# Recognising the N-terminal loop and helices of a HigA antidote protein

An isoleucine in a loop near the N terminus offers a hydrophobic foothold on the target, a HigA-family addiction module antidote protein from Thermodesulfobacteriota. Nearby helices add glutamates, an arginine and more nonpolar surface.

Target sequence: MSKLKPITPGEILLEEFLKPMGLSQYRLAKEVGVPAQRISEIVAGKRSITADTDLRLCKFFGLSNGYWLRAQAAHDTEVAERKMGRVLTKIKPWTTVMAQQSAENDALDQRAS

Starting minibinder, 63 residues: MSEEEAFEYLVREAEELRKKYSYSEALRILRELVKKVAKEVGSKRLLYGAHAAFDAIILYYNR

Computed backbone of the complex, before any changes:
Amino acid sequence: MSKLKPITPGEILLEEFLKPMGLSQYRLAKEVGVPAQRISEIVAGKRSITADTDLRLCKFFGLSNGYWLRAQAAHDTEVAERKMGRVLTKIKPWTTVMAQQSAENDALDQRAS
Amino acid sequence: MSEEEAFEYLVREAEELRKKYSYSEALRILRELVKKVAKEVGSKRLLYGAHAAFDAIILYYNR
Repeated sequence: MSKLKPITPGEILLEEFLKPMGLSQYRLAKEVGVPAQRISEIVAGKRSITADTDLRLCKFFGLSNGYWLRAQAAHDTEVAERKMGRVLTKIKPWTTVMAQQSAENDALDQRAS
Repeated sequence: MSEEEAFEYLVREAEELRKKYSYSEALRILRELVKKVAKEVGSKRLLYGAHAAFDAIILYYNR
């Protein structure tokens, strides 16, 4: 059974902004000066957010610049984490690397004594 | 509660949700909570003005 897909920036745009405001994708595209297809592809999760698009949407909605890029980063990280579990468990945090190095040095010192 | 109190409540809840849930799970829970609070307060502004609470969930992903 698959889990629900991570939420895209497009889903946030549709569900948390457009629908509550009664604003169509077509009207949004006109207001921010982009082709309507760009908005529809973003909403469908088929197009990445660029800085240009982020700034246009942030200006229109009164958001802090980077809002949509941050949402995209959060989405992409969640997707990657679901796929990379085994890969990530093999990577040692630097603190673990440092602790192992100290233990090895201690073992070598004990043999010398 | 006032609209201002509702916004503050939603931001605090968003921060707590992100501590316990994935980015997407927290967003889904917050979406429903915003709808509930907006209905109780009688505020349309709260529905689309709660973006700071959503941004808090998004920002906390970098921890």

The binder's helix 2 lies against this isoleucine, target Ile7, while its helix 3 meets target Tyr67 and Arg70. All structures and binding outcomes here are computed, and none has been measured. Each mutant is made from, and compared with, the current lead, initially the starting design.

## 1. Y23E and R28D

Binder Tyr23 and Arg28, on helix 2, both rest on target Ile7 and hydrogen-bond to the backbone of its loop. With both made acidic, predicted binding is greatly reduced. No reliable bound arrangement emerges. Carboxylates probably cover the isoleucine poorly and may be repelled by the target's glutamates.

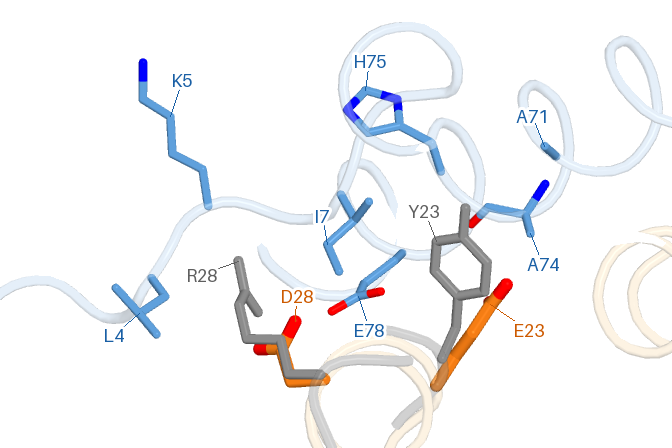
Y23E and R28D overlaid on the earlier pose, with old side chains gray, new ones orange and target residues, including Lys5, Ile7 and His75, blue. Throughout, dashed lines are the polar contacts of just the one model drawn; the discussion ignores those that don't recur across predictions.

## 2. R28Q and R31H

Binder Arg28 lies along target Leu4 and Ile7, while Arg31, a helical turn later, forms salt bridges with target Glu11 and Glu16. Replacing both sharply reduces predicted binding. The binder's placement becomes uncertain, plausibly because glutamine and histidine lack arginine's reach and dependable positive charge.

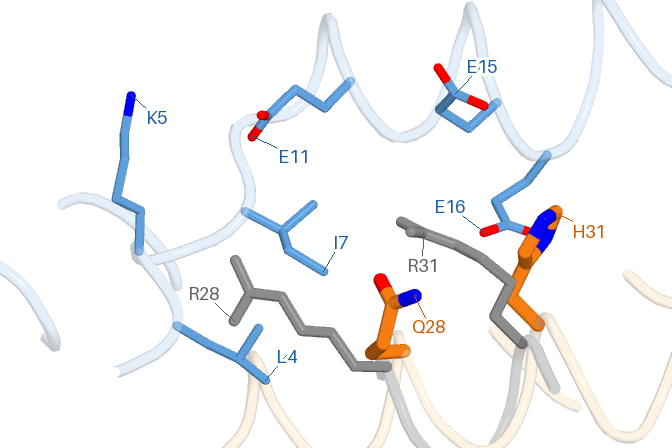
R28Q and R31H with target Leu4, Ile7, Glu11 and Glu16.

## 3. R28K and Y48L

Binder Arg28 hydrogen-bonds to the backbone of target Lys5, and binder Tyr48, on helix 3, touches target Met21. Predicted binding is strongly reduced, leaving no trustworthy pose. Charge is conserved, so the cause may be loss of the guanidinium group, the aromatic ring or both.

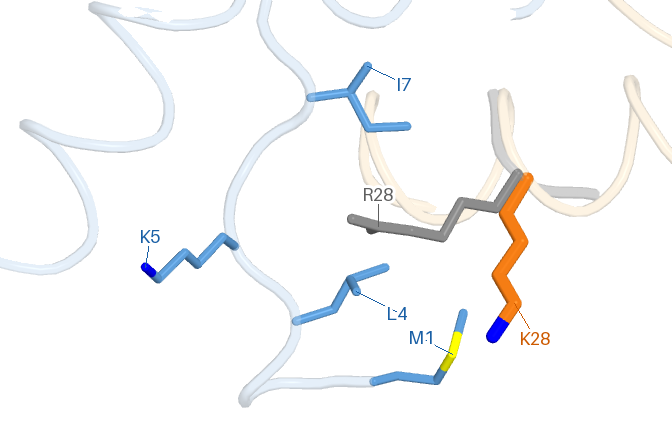
R28K beside target Leu4, Lys5 and Ile7.

## 4. S24Y and D55W

Binder Ser24, on helix 2, hydrogen-bonds to target Glu78 and the Ile7 backbone. Binder Asp55, on helix 3, pairs with target Arg70. Aromatic replacements greatly reduce predicted binding, and the complex cannot be modelled confidently. Either ring could crowd a site suited to a small polar group, and tryptophan cannot form the salt bridge.

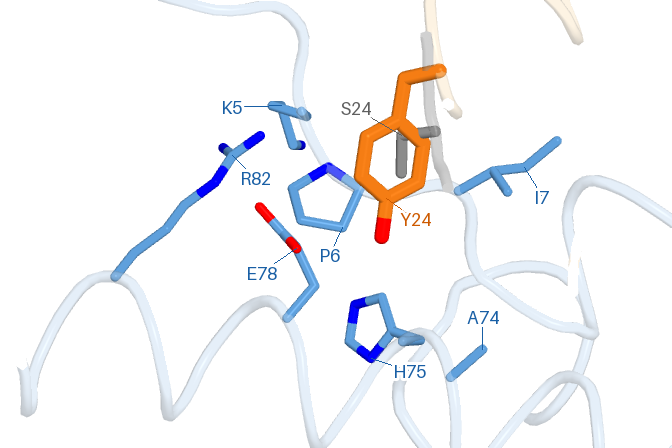
S24Y among target Pro6, Ile7 and Glu78.

## 5. S22Y, S24Y and L27M

In the binder, loop residue Ser22 grazes target Glu78, Ser24 nestles against target Pro6 and Ile7, and Leu27 also meets that isoleucine. This mutant's predicted binding is much reduced, with no convincing placement. It shares S24Y with the previous mutant, which suggests crowding there without isolating it.

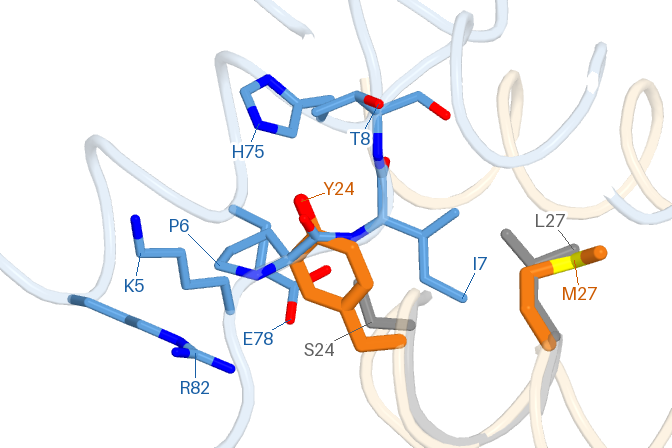
S24Y and L27M superimposed on the earlier pose, near target Pro6, Ile7 and Glu78.

## 6. A52D and N62S

Neither Ala52 nor Asn62, on binder helix 3, touches the target consistently. Predicted binding is improved, and both changes enter the current lead. Binder Ser62 now rests against target Arg70, and binder Ser22 gains a hydrogen bond to target Glu78. The smaller serine may let the helix settle closer, although Asp52, still without a steady contact, could act indirectly.

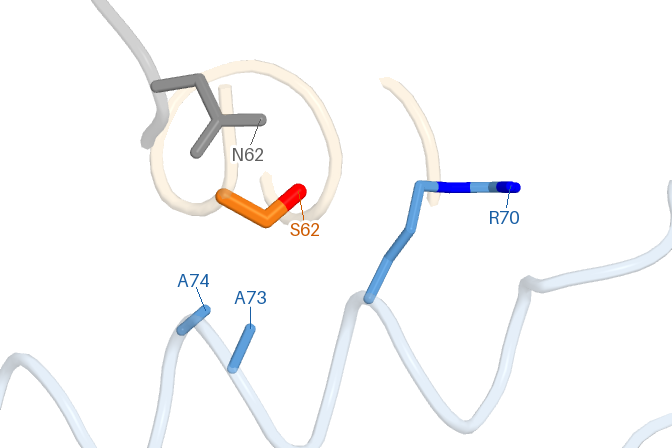
N62S near target Arg70, Ala73 and Ala74, with the old binder laid onto the new pose.

## 7. L27M and L59R

Binder Leu27 contacts target Ile7, while binder Leu59 only brushes target Arg70. The pair improves predicted binding and is carried forward. Met27 reaches both Ile7 and Ile12 of the target, so its flexible chain may fit this hydrophobic patch better. Arg59 lies against target Arg70 despite their like charges. Elsewhere, binder Arg28 gains a salt bridge to target Glu11, and binder Tyr23 loses its hydrogen bond to the target's Ala71 backbone. Neither change can be credited alone.

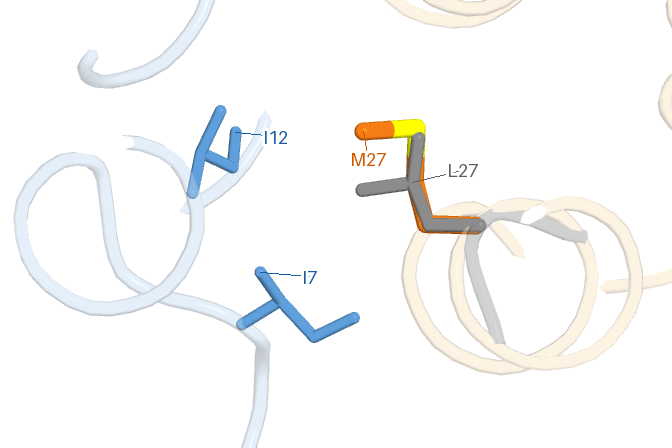
L27M with target Ile7 and Ile12.

## 8. S22A, S24A and F54E

Binder Ser22 and Ser24 hydrogen-bond to target Glu78, and binder Phe54 leans on target Glu16. Predicted binding is greatly reduced. No dependable pose remains, but alanine lacks the serine hydroxyl, and the new glutamate would face another acid. Either effect could explain the loss.

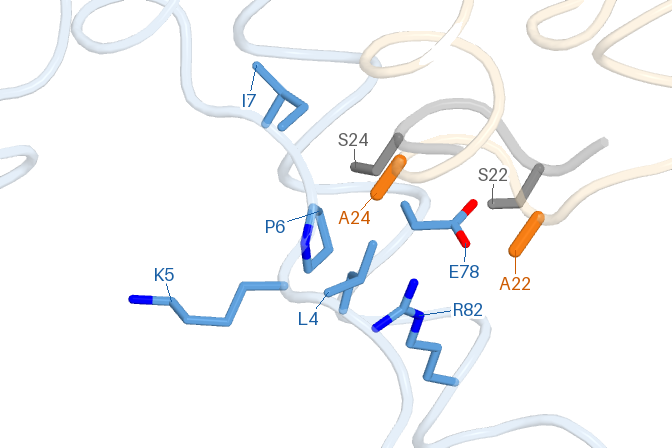
S22A and S24A near target Pro6, Ile7 and Glu78.

## 9. S2T, F7L and R18I

Binder Ser2, in the opening loop, and Phe7 and Arg18, on helix 1, make no lasting target contact. Here predicted binding is improved, and all three changes join the current lead. The new residues also stay off the interface, so contacts do not explain the gain. An effect on the binder's own fold is possible.

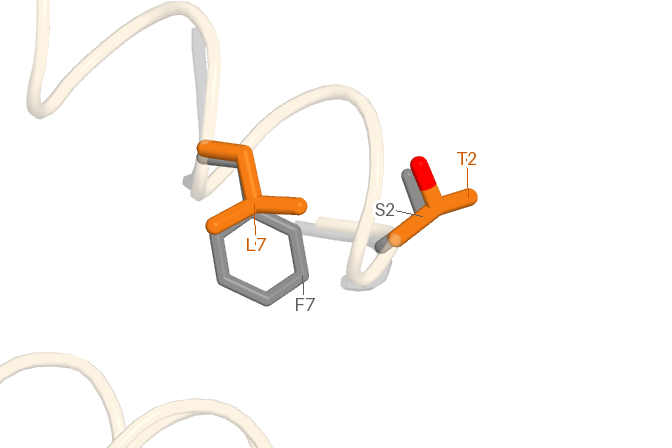
S2T and F7L, with no target residue near enough to draw.

## 10. S24R, H51L and F54W

Binder Ser24 links target Ile7 and Glu78, while binder His51 and Phe54 touch target Leu63 and Glu16, respectively. The changes sharply reduce predicted binding and leave the pose unresolved. Arginine may be too long for the serine's niche, though the other replacements could also contribute.

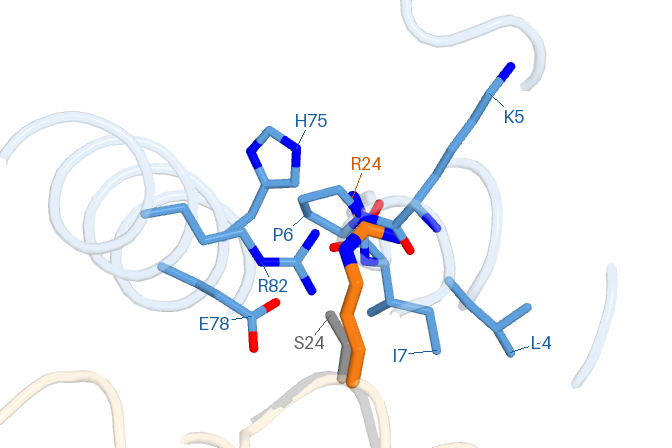
S24R placed on the earlier pose, among target Pro6, Ile7, Glu78 and Arg82.

## 11. I58W and Y61L

On binder helix 3, Ile58 sits against target Tyr67, Arg70 and Ala71, and Tyr61 skims target Ala74. Predicted binding is heavily reduced. Trp58 merely grazes target Ala74, Leu61 has no steady partner, and contacts shift elsewhere, with binder Ser22 releasing target Glu78. The indole probably cannot fit where isoleucine does.

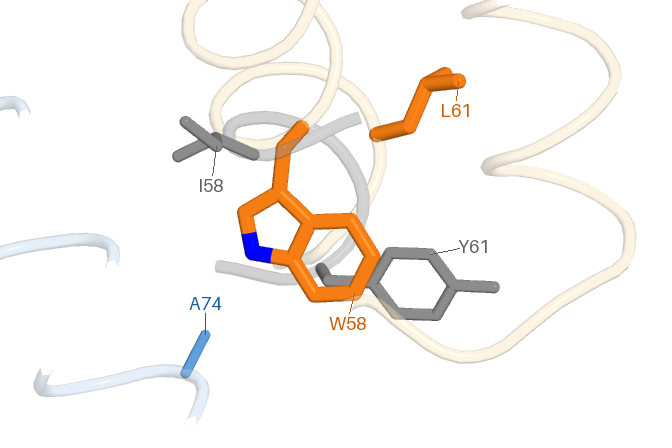
I58W and Y61L near target Ala74, with the old binder overlaid on the new pose.

## 12. R28K and F54M

Binder Arg28 engages target Glu11 and the Lys5 backbone, while binder Phe54 covers target Glu16. The result is a large reduction in predicted binding. Lys28 keeps the salt bridge and the packing against target Leu4 and Ile7, but loses the backbone hydrogen bond. Met54 touches target Glu16 and Phe17. The missing bond is a plausible cause, since lysine has less hydrogen-bonding reach than arginine, but losing the aromatic ring may also matter.

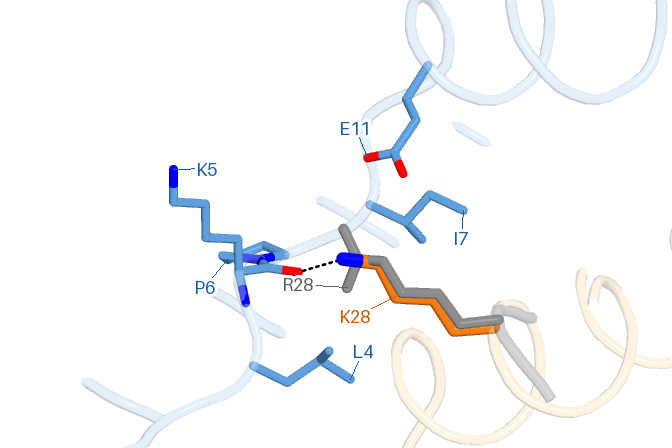
R28K with target Leu4, Lys5, Ile7 and Glu11.

## 13. S22R and L47Y

Binder Ser22 hydrogen-bonds to target Glu78, and Leu47, on binder helix 3, lightly touches target Glu16 and Pro20. Predicted binding is greatly reduced. Arg22 trades the hydrogen bond for a salt bridge to target Glu81, close to target Arg82, while Tyr47 rests on target Pro20. The lost bond and charge repulsion may outweigh the new contacts.

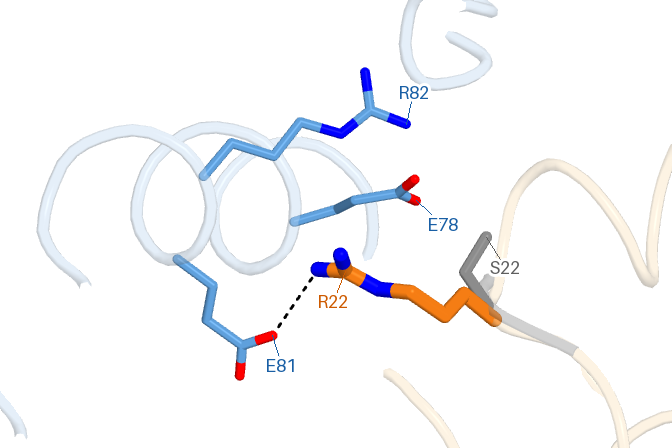
S22R beside target Glu78, Glu81 and Arg82.

## 14. Y23M and I58W

Binder Tyr23 fits among target Ile7, Ala74, His75 and Glu78, and binder Ile58 meets target Tyr67, Arg70 and Ala71. Together the changes strongly reduce predicted binding, and no credible complex results. Tryptophan may again be too bulky, and methionine may not replace tyrosine's broad, flat surface.

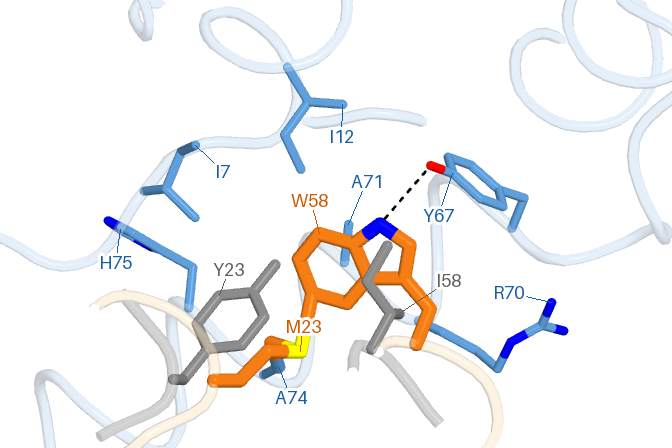
Y23M and I58W with target Ile7, Tyr67, Arg70 and His75.

## 15. D55E and S62N

Binder Asp55 touches target Tyr67 and pairs with target Arg70, which binder Ser62 also contacts. Predicted binding is reduced, though less severely than in the preceding mutant. Glu55 retains the aspartate's contacts, and Asn62 adds a hydrogen bond to the target's Arg70 backbone. However, binder Arg59 no longer packs against that arginine, and the backbone of binder Tyr23 loses its bond to target Glu78. The longer side chains may nudge the binder out of position.

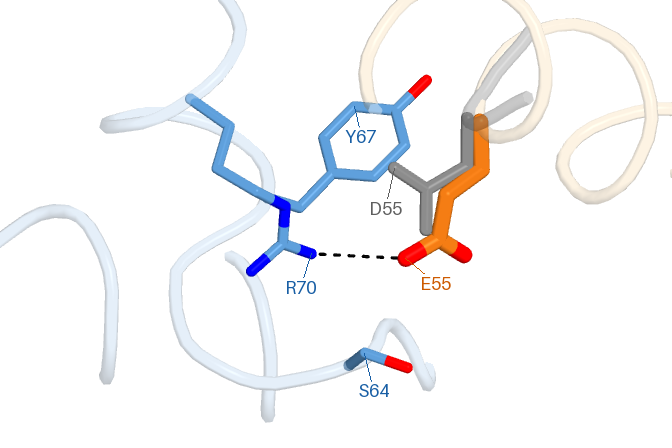
D55E near target Ser64, Tyr67 and Arg70.

## 16. R28Y, F54R and S62Y

Binder Arg28 pairs with target Glu11, while binder Phe54 and Ser62 touch target Glu16 and Arg70, respectively. Predicted binding is greatly reduced. Tyr28 keeps the bond to the target's Lys5 backbone but replaces the Glu11 salt bridge with a hydrogen bond. Arg54 gains a salt bridge to target Glu16, and Tyr62 extends to target Ala73. These contacts do not readily explain so large a loss, although the missing charge at binder position 28 may contribute.

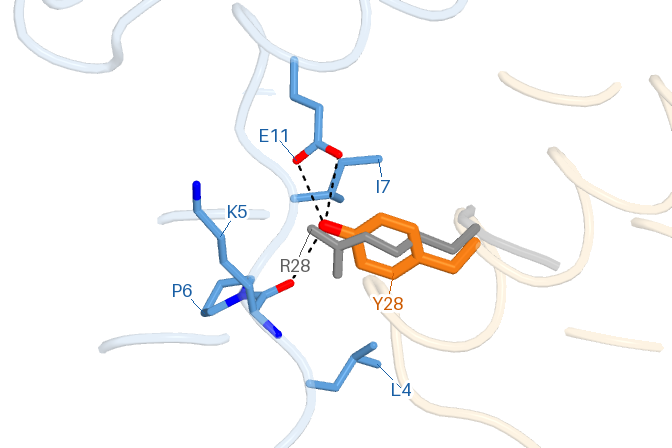
R28Y with target Leu4, Lys5, Ile7 and Glu11.

## What this target asks of a binder

The best design is mutant 9, which carries S2T, F7L, R18I, L27M, A52D, L59R and N62S. Its predicted binding is greatly improved over the start, and its interface is modelled with confidence.

Final sequence: MTEEEALEYLVREAEELIKKYSYSEAMRILRELVKKVAKEVGSKRLLYGAHDAFDAIIRYYSR

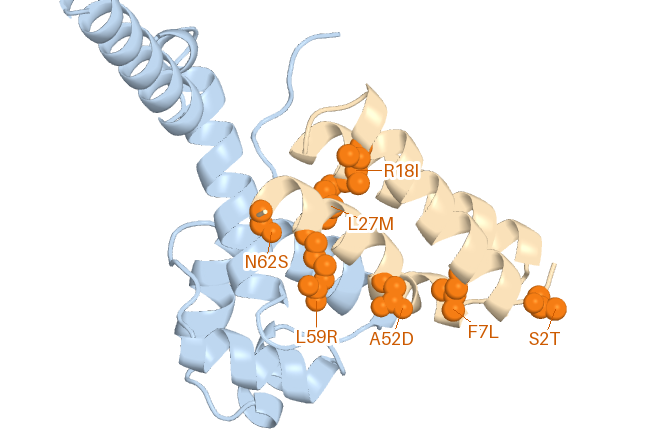
The final complex, with the target pale blue, the binder pale orange and side chains that differ from the start as orange spheres.

Because every mutant combines changes, preferences at single positions are inferences. In and just before binder helix 2, the predictions favor small hydroxyl side chains at 22 and 24 for target Glu78, with tyrosine at 23 and methionine at 27 around target Ile7. Arginine at 28 is the only residue tried there that is seen both to bond to the target's Lys5 backbone and to form a salt bridge with its Glu11. Binder Arg31 complements target Glu11 and Glu16.

On binder helix 3, they favor Tyr48 against target Pro20 and Met21, His51 against target Leu63, and Phe54 over target Glu16. Target Arg70 is best surrounded by a short acid at 55, a compact hydrophobic residue at 58, arginine at 59 and a small residue at 62.

The predictions argue against bulky replacements at binder positions 22, 24 and 58, acids facing the target's glutamates, and exchanging binder Arg28, even for lysine.